Engineer: The target is a PAS domain-containing protein from Ochrophyta, possibly just one domain of it: MQTLQSAQRSFCITDPSLKDNPIVYASASFLSTTGYPLDEVIGKNCRFLQGPGTFPGTVAELAKGIAEGTDTTVTILNYKKDGTPFWNQLFVASLRDINKRVVNYVGVQIPVAGPLPKPGDEPVPFPAKEAKDAPKADGS

The starting design is a 67-residue minibinder: MTVKEVLREAFDKIGDAANSPDFRFDEHMGKAMEAFNEALSYLLHGEGVTRAEISAALIELADEFNA

Modelled complex:
Amino acid sequence: MQTLQSAQRSFCITDPSLKDNPIVYASASFLSTTGYPLDEVIGKNCRFLQGPGTFPGTVAELAKGIAEGTDTTVTILNYKKDGTPFWNQLFVASLRDINKRVVNYVGVQIPVAGPLPKPGDEPVPFPAKEAKDAPKADGS
Amino acid sequence: MTVKEVLREAFDKIGDAANSPDFRFDEHMGKAMEAFNEALSYLLHGEGVTRAEISAALIELADEFNA
Repeated sequence: MQTLQSAQRSFCITDPSLKDNPIVYASASFLSTTGYPLDEVIGKNCRFLQGPGTFPGTVAELAKGIAEGTDTTVTILNYKKDGTPFWNQLFVASLRDINKRVVNYVGVQIPVAGPLPKPGDEPVPFPAKEAKDAPKADGS
Repeated sequence: MTVKEVLREAFDKIGDAANSPDFRFDEHMGKAMEAFNEALSYLLHGEGVTRAEISAALIELADEFNA
């Protein structure tokens, strides 16, 4: 049990048969990454991690992928319990039974580096090409 | 096997995948998800376990893993 805990990647499992698709499982890494205790995570929809700098277009992209039943990866701005923003590379996929009916969703989180907003900044999407494909800009 | 034991076995496979030095969603997550899908199918259709029982077991496992 402790070995599984220490080895688990940051993920959560949700139950769409319950109102608003709440989290019913969160890994230890999920809790440490987000700064939330388990009892504040269970029963909530994952949107609670969003905040003022979260780009609505990315939220819409995620929702569309879920609604269409396609595996979806987005990089979305999330907020820890203490208010610290972080870029979360979020992979969402359905867990299905033999009849291909969705039973649960799994969300896997990988924090990634990127420019963080200052308070009051307009929401912007994760800078896809310039930040990821090029060497880190050194500010020159 | 109990509901929790079946789900714990699926979690073991996810843990194995997550220990890869550079976890990759495509291949390794696919195998982990197959383990979960098999467990869910077995519980729902092999054992007649309800969705509510699966979610209760998941919550209990989360408590146990994070205690």

Where does it sit on the target?

Analyst: Its three helices cover a largely hydrophobic set of strands and the loops around them. Helix 1 lies by the target's Arg9, Phe11 and Ile13. Helix 2 runs across target residues Phe91, Leu95 and Val108 toward the loop holding Asp97 and Ile98, and helix 3 meets the target's Asp15, Val24, Tyr25 and Leu38. None of these binders has been made or assayed, so structures and outcomes alike are predictions.

Engineer: Each candidate is compared with the baseline, meaning the best design so far. What does leucine 40 to glycine do in binder helix 2?

Analyst: It is predicted to be very harmful. Leu40 rests against the target's Leu95 and Val103, and with glycine the binder has no reliable placement. Removing the side chain probably leaves a hydrophobic gap, and glycine may also loosen the helix. The starting design remains the baseline.

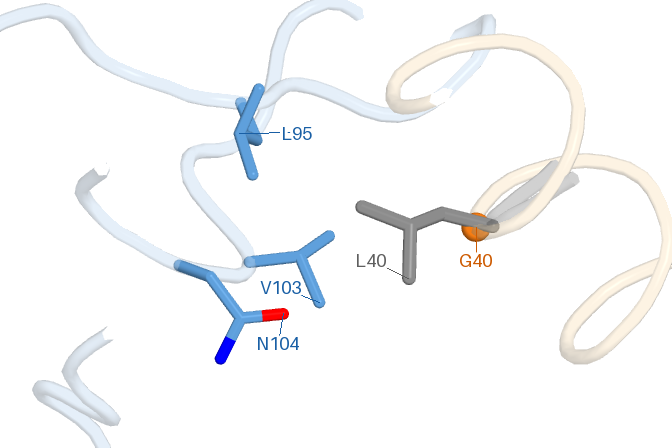
Leucine 40 to glycine, laid onto the earlier pose near target Leu95, Val103 and Asn104, with the old side chain gray, the new residue orange and target residues blue. The close-ups each come from a single predicted structure, whose polar contacts are dashed; some don't hold up in repeat predictions, and the text doesn't count them.

Engineer: And next door, serine 41 to lysine?

Analyst: That is also predicted to be very harmful. Ser41 hydrogen-bonds to the backbone of the target's Ile98, while the lysine candidate yields no trustworthy complex. A long, charged side chain may be unable to fit where a short hydroxyl meets the target's loop.

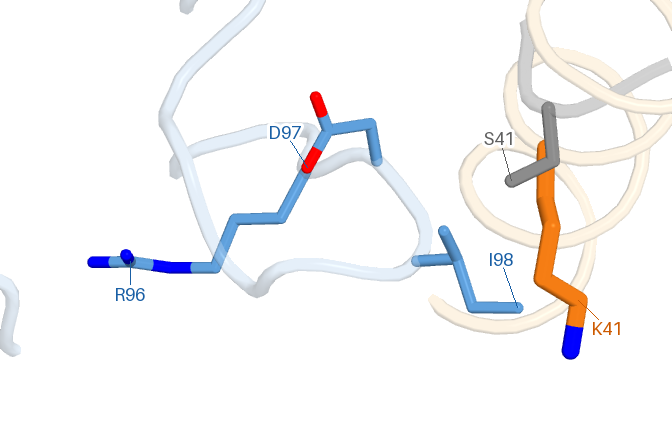
Serine 41 to lysine, beside target Arg96, Asp97 and Ile98.

Engineer: What about serine 41 to asparagine?

Analyst: This mutation is predicted to be harmful. Asn41 keeps the bond to target Ile98, adds one to the backbone of Arg96 and touches Asp97. Although some contacts appear elsewhere, binder Asn37 loses its packing against target Leu95 and Arg96, and binder Leu40 leaves target Val103. The larger residue seems to unsettle its neighbours, so serine stays.

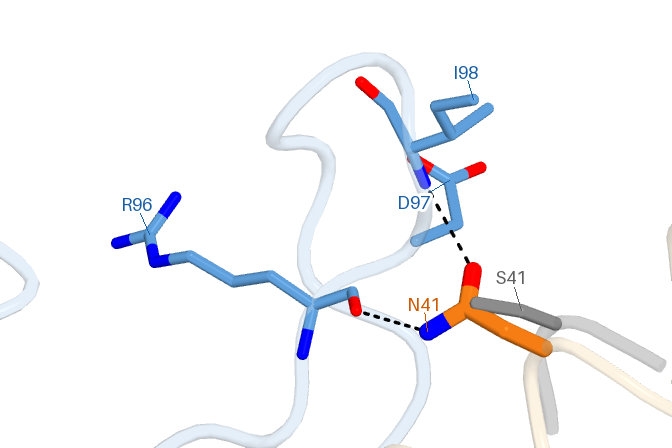
Serine 41 to asparagine, with the target's Arg96, Asp97 and Ile98.

Engineer: How does phenylalanine 23 to proline fare, early in helix 2?

Analyst: It is predicted to be harmless, about level with the baseline. Neither residue has a lasting contact with the target, and proline is often tolerated near the start of a helix. Binder Phe11 loses touch with the target's own Phe11, and binder Leu58 with target Tyr25, at no evident cost. The mutation is not carried forward.

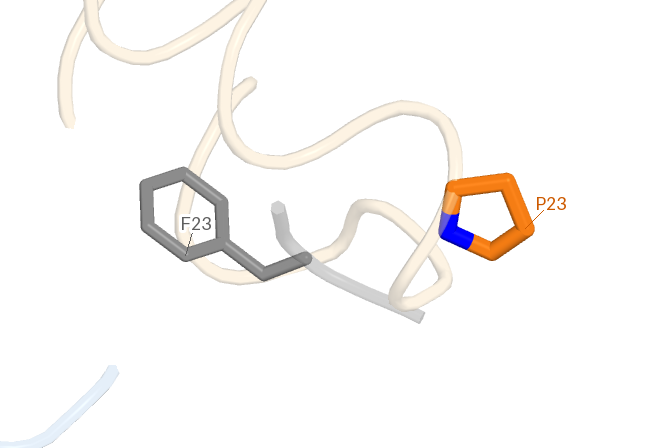
Phenylalanine 23 to proline, with the old binder laid onto the new pose.

Engineer: In helix 3, what comes of serine 55 to phenylalanine?

Analyst: The prediction is that it is severely harmful. Ser55 hydrogen-bonds to the target's Asp15 and lies against Val24. With phenylalanine, the bound arrangement becomes uncertain. The ring cannot make that bond and probably crowds the spot as well.

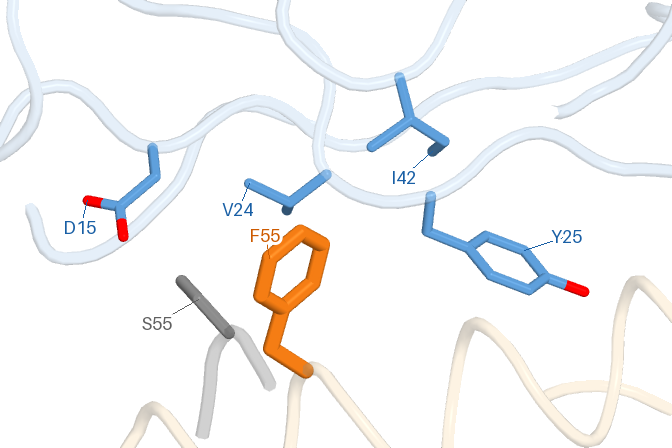
Serine 55 to phenylalanine, near target Asp15, Val24, Tyr25 and Ile42.

Engineer: And arginine 51 to leucine, a turn earlier?

Analyst: This one is predicted to be very harmful too. Arg51 lies along the target's Ser17 and Val103, and the leucine candidate finds no convincing position on the target. Leucine presumably lacks the reach and polar tip that suit these loops, which include the target's acidic Asp15.

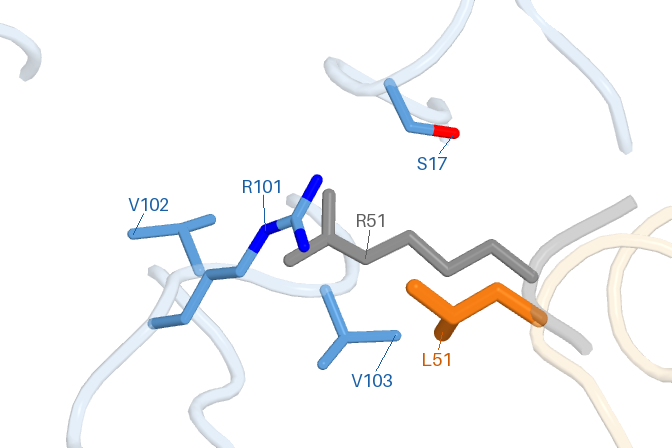
Arginine 51 to leucine, with target Ser17, Arg101, Val102 and Val103.

Engineer: What does alanine 18 to serine do in helix 1?

Analyst: It is predicted to be harmless, with no real gain. Ala18 touches the target's Gln8 and Arg9. Serine keeps the Arg9 contact and trades the other for a hydrogen bond to the backbone of target Ala7. The exchange appears to be even, and alanine stays.

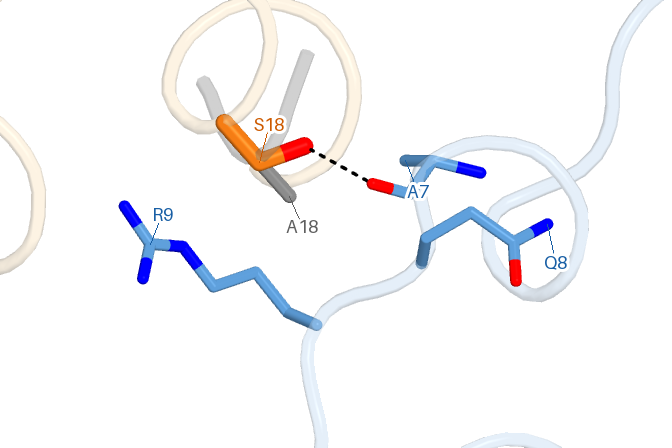
Alanine 18 to serine, beside target Ala7, Gln8 and Arg9.

Engineer: How about alanine 62 to methionine, in helix 3?

Analyst: Methionine there is predicted to be highly harmful. Ala62 tucks its methyl group against the target's Tyr25 and Leu38, and the longer side chain leaves no dependable model of the complex. That suggests there is little spare room.

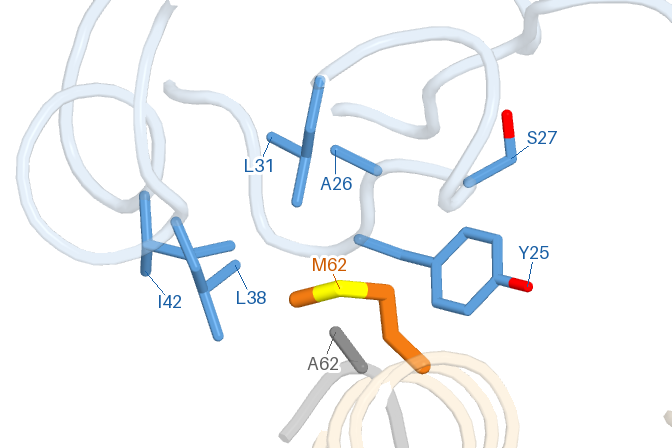
Alanine 62 to methionine, among target residues including Tyr25, Leu31, Leu38 and Ile42.

Engineer: Near the end of that helix, what about phenylalanine 65 to glutamate?

Analyst: It is predicted to be helpful, and this candidate becomes the baseline. Phe65 leans on the target's Gln5 and Tyr25, whereas Glu65 hydrogen-bonds to Tyr25. Elsewhere, binder Asn19 gains a hydrogen bond to the backbone of target Arg9. A tyrosine offers a hydroxyl as well as a ring, and a polar partner may suit it better at this end of the interface.

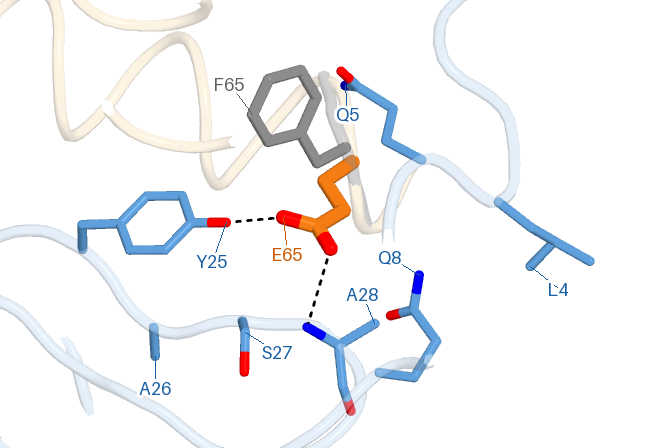
Phenylalanine 65 to glutamate, with target residues including Gln5, Gln8, Tyr25 and Ala28.

Engineer: With Glu65 in place, what does alanine 62 to leucine do?

Analyst: That is predicted to be very harmful. Alanine's fit against target Tyr25 and Leu38 gives way to a complex too uncertain to interpret. As with methionine, hydrophobic character apparently cannot make up for extra bulk.

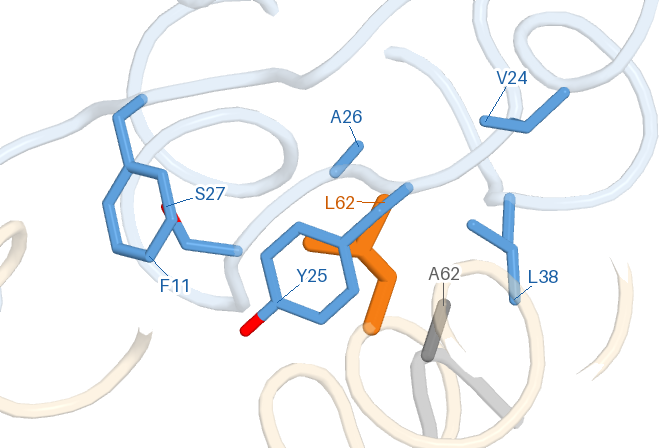
Alanine 62 to leucine, laid onto the earlier pose near target Val24, Tyr25, Ala26 and Leu38.

Engineer: And glutamate 64 to glutamine, on the same helix?

Analyst: The change is predicted to be harmful. Neither side chain engages the target steadily, and the only contact gained is between binder Phe23 and target Ile110. The mutation removes a negative charge, but the contacts do not explain the result.

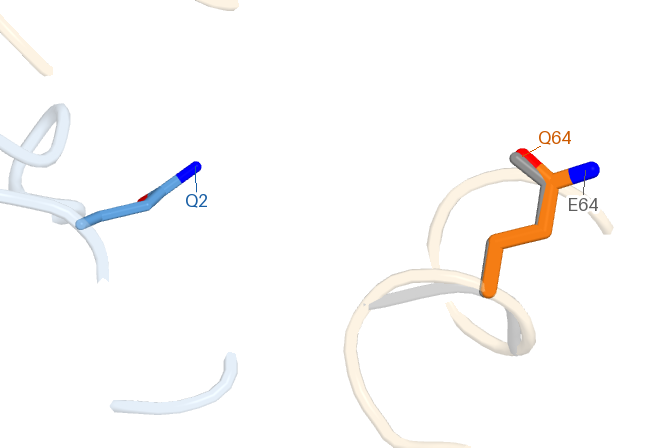
Glutamate 64 to glutamine, with the target's Gln2.

Engineer: Back in helix 2, how does methionine 29 to valine compare?

Analyst: Valine is predicted to be harmful. In the baseline, Met29 spans the target's Phe91, Val106 and Val108, while Val29 reaches only Phe91. Binder Met33 also loses target Phe91, though binder Phe25 picks up target Ile110. A short, branched side chain seems unable to cover these strands as flexible methionine does.

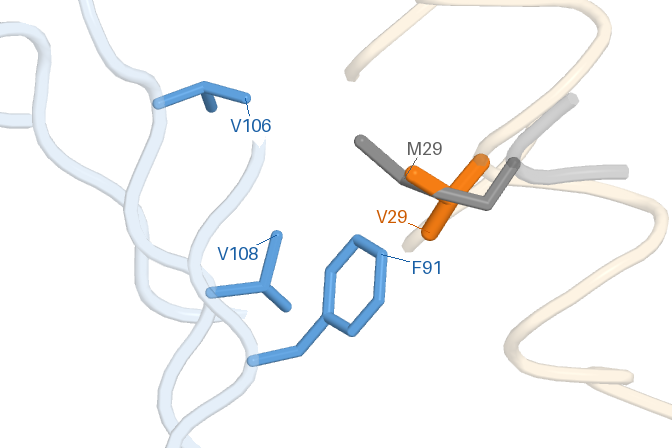
Methionine 29 to valine, facing target Phe91, Val106 and Val108.

Engineer: What about phenylalanine 25 to aspartate, a turn away?

Analyst: This candidate is predicted to be harmful as well. Phe25 sits on the target's Phe91 and Val108, and Asp25 makes no persistent contact. A small, charged residue is probably a poor match for that greasy patch, so the baseline keeps its ring.

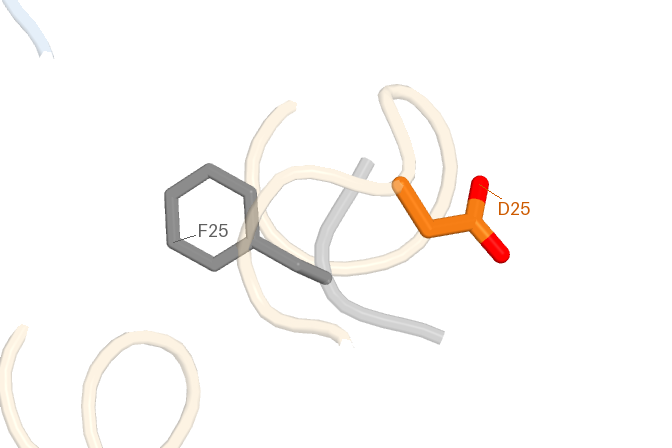
Phenylalanine 25 to aspartate, with the old binder superposed on the new pose.

Engineer: What happens with leucine 61 to isoleucine, in helix 3?

Analyst: It is predicted to be helpful, and Ile61 joins Glu65 in the baseline. Both leucine and isoleucine touch the target's Tyr25. The differences lie around target Arg9, which gains a backbone hydrogen bond with binder Ala17 and packing from binder Phe25, while losing its bond with binder Asn19. The new shape may adjust how the binder sits, but the local contact offers no explanation.

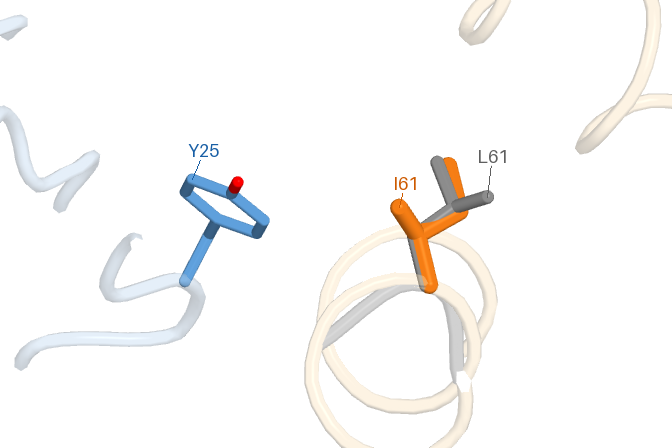
Leucine 61 to isoleucine, next to target Tyr25.

Engineer: On that baseline, what does alanine 62 to arginine do?

Analyst: Arginine is predicted to be strongly harmful. It keeps alanine's contacts with target Tyr25 and Leu38 and adds Ile42, and helix 2 gains some packing. However, the backbone hydrogen bonds linking binder Ala17, Ala18 and Ser20 to target Arg9 disappear. Making room for a large residue here may shift the binder at the expense of distant contacts.

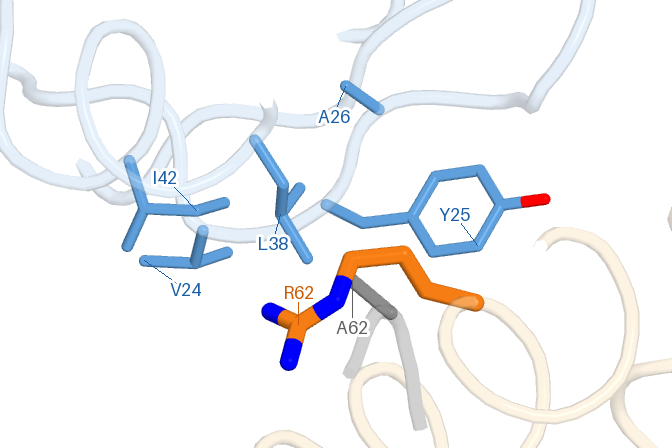
Alanine 62 to arginine, with target Val24, Tyr25, Ala26, Leu38 and Ile42.

Engineer: And methionine 33 to tryptophan, in the middle of helix 2?

Analyst: It is predicted to be very harmful. Met33 contacts the target's Ala93 and Leu95 in this baseline, and tryptophan extends that to Phe91 and Val106. Yet target Arg9 loses its backbone hydrogen bonds with binder Ala17 and Ser20, along with its salt bridge to binder Asp22. The bulky ring plausibly buys local packing by disturbing the wider fit.

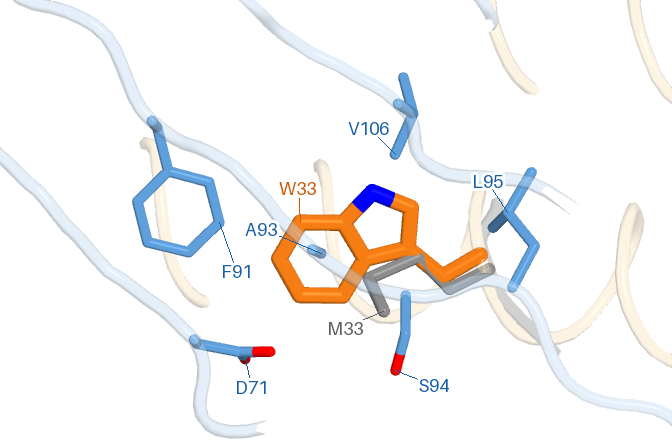
Methionine 33 to tryptophan, among target residues including Phe91, Ala93, Leu95 and Val106.

Engineer: What about serine 20 to glycine, in the loop after helix 1?

Analyst: That mutation is predicted to be harmful. Ser20 has a backbone hydrogen bond with target Arg9, while Gly20 holds no stable contact. Binder Ala17 and Phe25 also let go of that arginine, although binder Leu58 gains target Tyr25. Glycine has the same backbone groups, so its added flexibility is a likely cause.

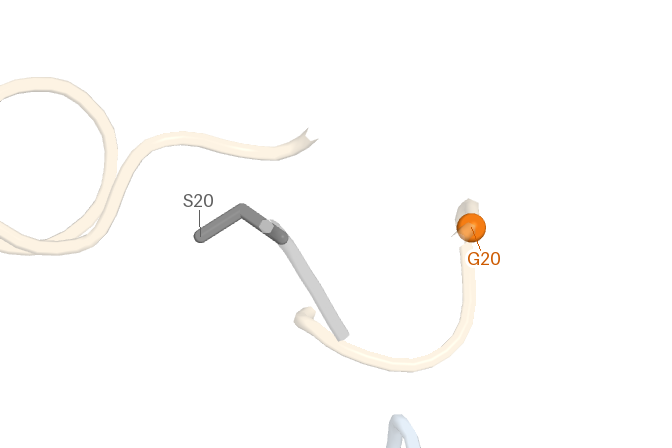
Serine 20 to glycine, with the old binder overlaid on the new pose.

Engineer: How does alanine 62 to isoleucine fare?

Analyst: It is predicted to be severely harmful. Where alanine nestles against target Tyr25 and Leu38, isoleucine leaves the binder without a credible docked position. Flexible, branched and charged replacements all do badly here, which points to size as the shared problem.

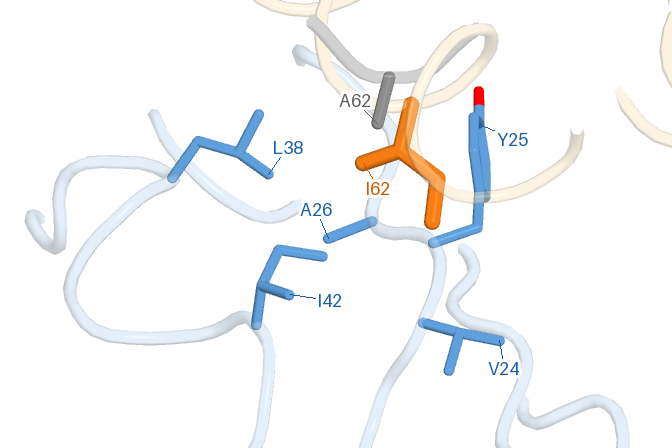
Alanine 62 to isoleucine, laid onto the earlier pose near target Val24, Tyr25, Leu38 and Ile42.

Engineer: And the binder's phenylalanine 11 to leucine, in helix 1?

Analyst: Leucine is predicted to be helpful and enters the baseline. It touches the same target residues as the ring does: Phe11, Ile13 and Tyr25. Binder Asn19 now packs against target Gln8 and Arg9 and bonds to the Arg9 backbone. Meanwhile binder Ala17 and Phe25 lose that arginine, and binder Met29 loses target Val106. A smaller hydrophobic residue may let helix 1 settle more comfortably.

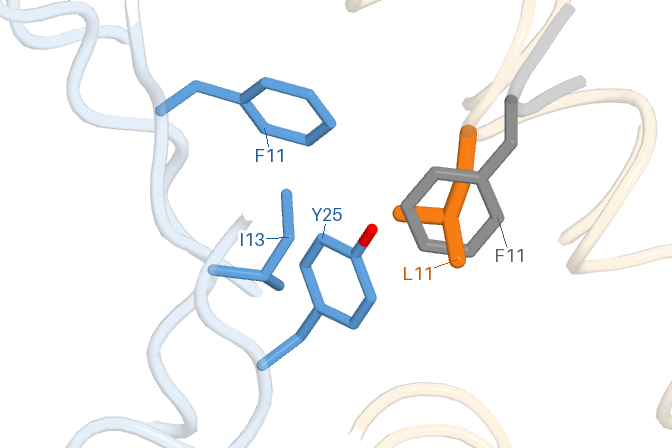
Binder phenylalanine 11 to leucine, against the target's Phe11, Ile13 and Tyr25.

Engineer: Which design comes out best overall?

Analyst: The one combining phenylalanine 65 to glutamate, leucine 61 to isoleucine and phenylalanine 11 to leucine: MTVKEVLREALDKIGDAANSPDFRFDEHMGKAMEAFNEALSYLLHGEGVTRAEISAALIEIADEENA

It is predicted to be far better than the starting design, and its interface is modelled with confidence.

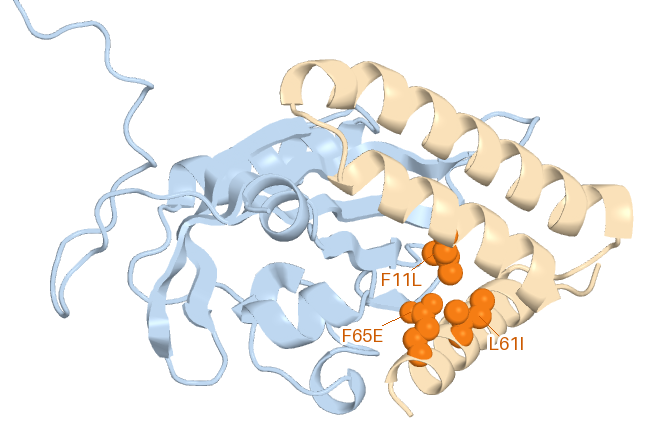
The whole final complex, with the target pale blue, the binder pale orange and the side chains that differ from the start as orange spheres.

Engineer: So what does this target want from a binder?

Analyst: The predictions favor well-fitted hydrophobic side chains over its strands. On the binder, that means leucine at 11 against target Phe11, Ile13 and Tyr25, and Phe25 and a long Met29 over target Phe91 and Val108. Binder Met33 and Leu40 cover the area around target Leu95. Isoleucine is preferred to leucine at binder position 61, though it has no steady target contact in the final model.

Around that core, they favor polar partners: a small Ser41 for the backbone of target Ile98, Glu65 for target Tyr25, and Ser55 and Arg51 for target Asp15, with which Arg51 forms a salt bridge in the final model. They also favor keeping the binder's Asn19 and Ser20 region engaged with target Arg9, although the exact bonds vary among the better candidates.

What they disfavor on the binder is enlarging Ala62, Ser41 or Ser55, tryptophan at 33, and glycine at 20 or 40. The same goes for aspartate at 25, valine at 29, leucine at 51 and, for unclear reasons, glutamine at 64. Extra local contacts alone are a poor guide, because a larger side chain can touch more of the target while the design as a whole is predicted to be worse.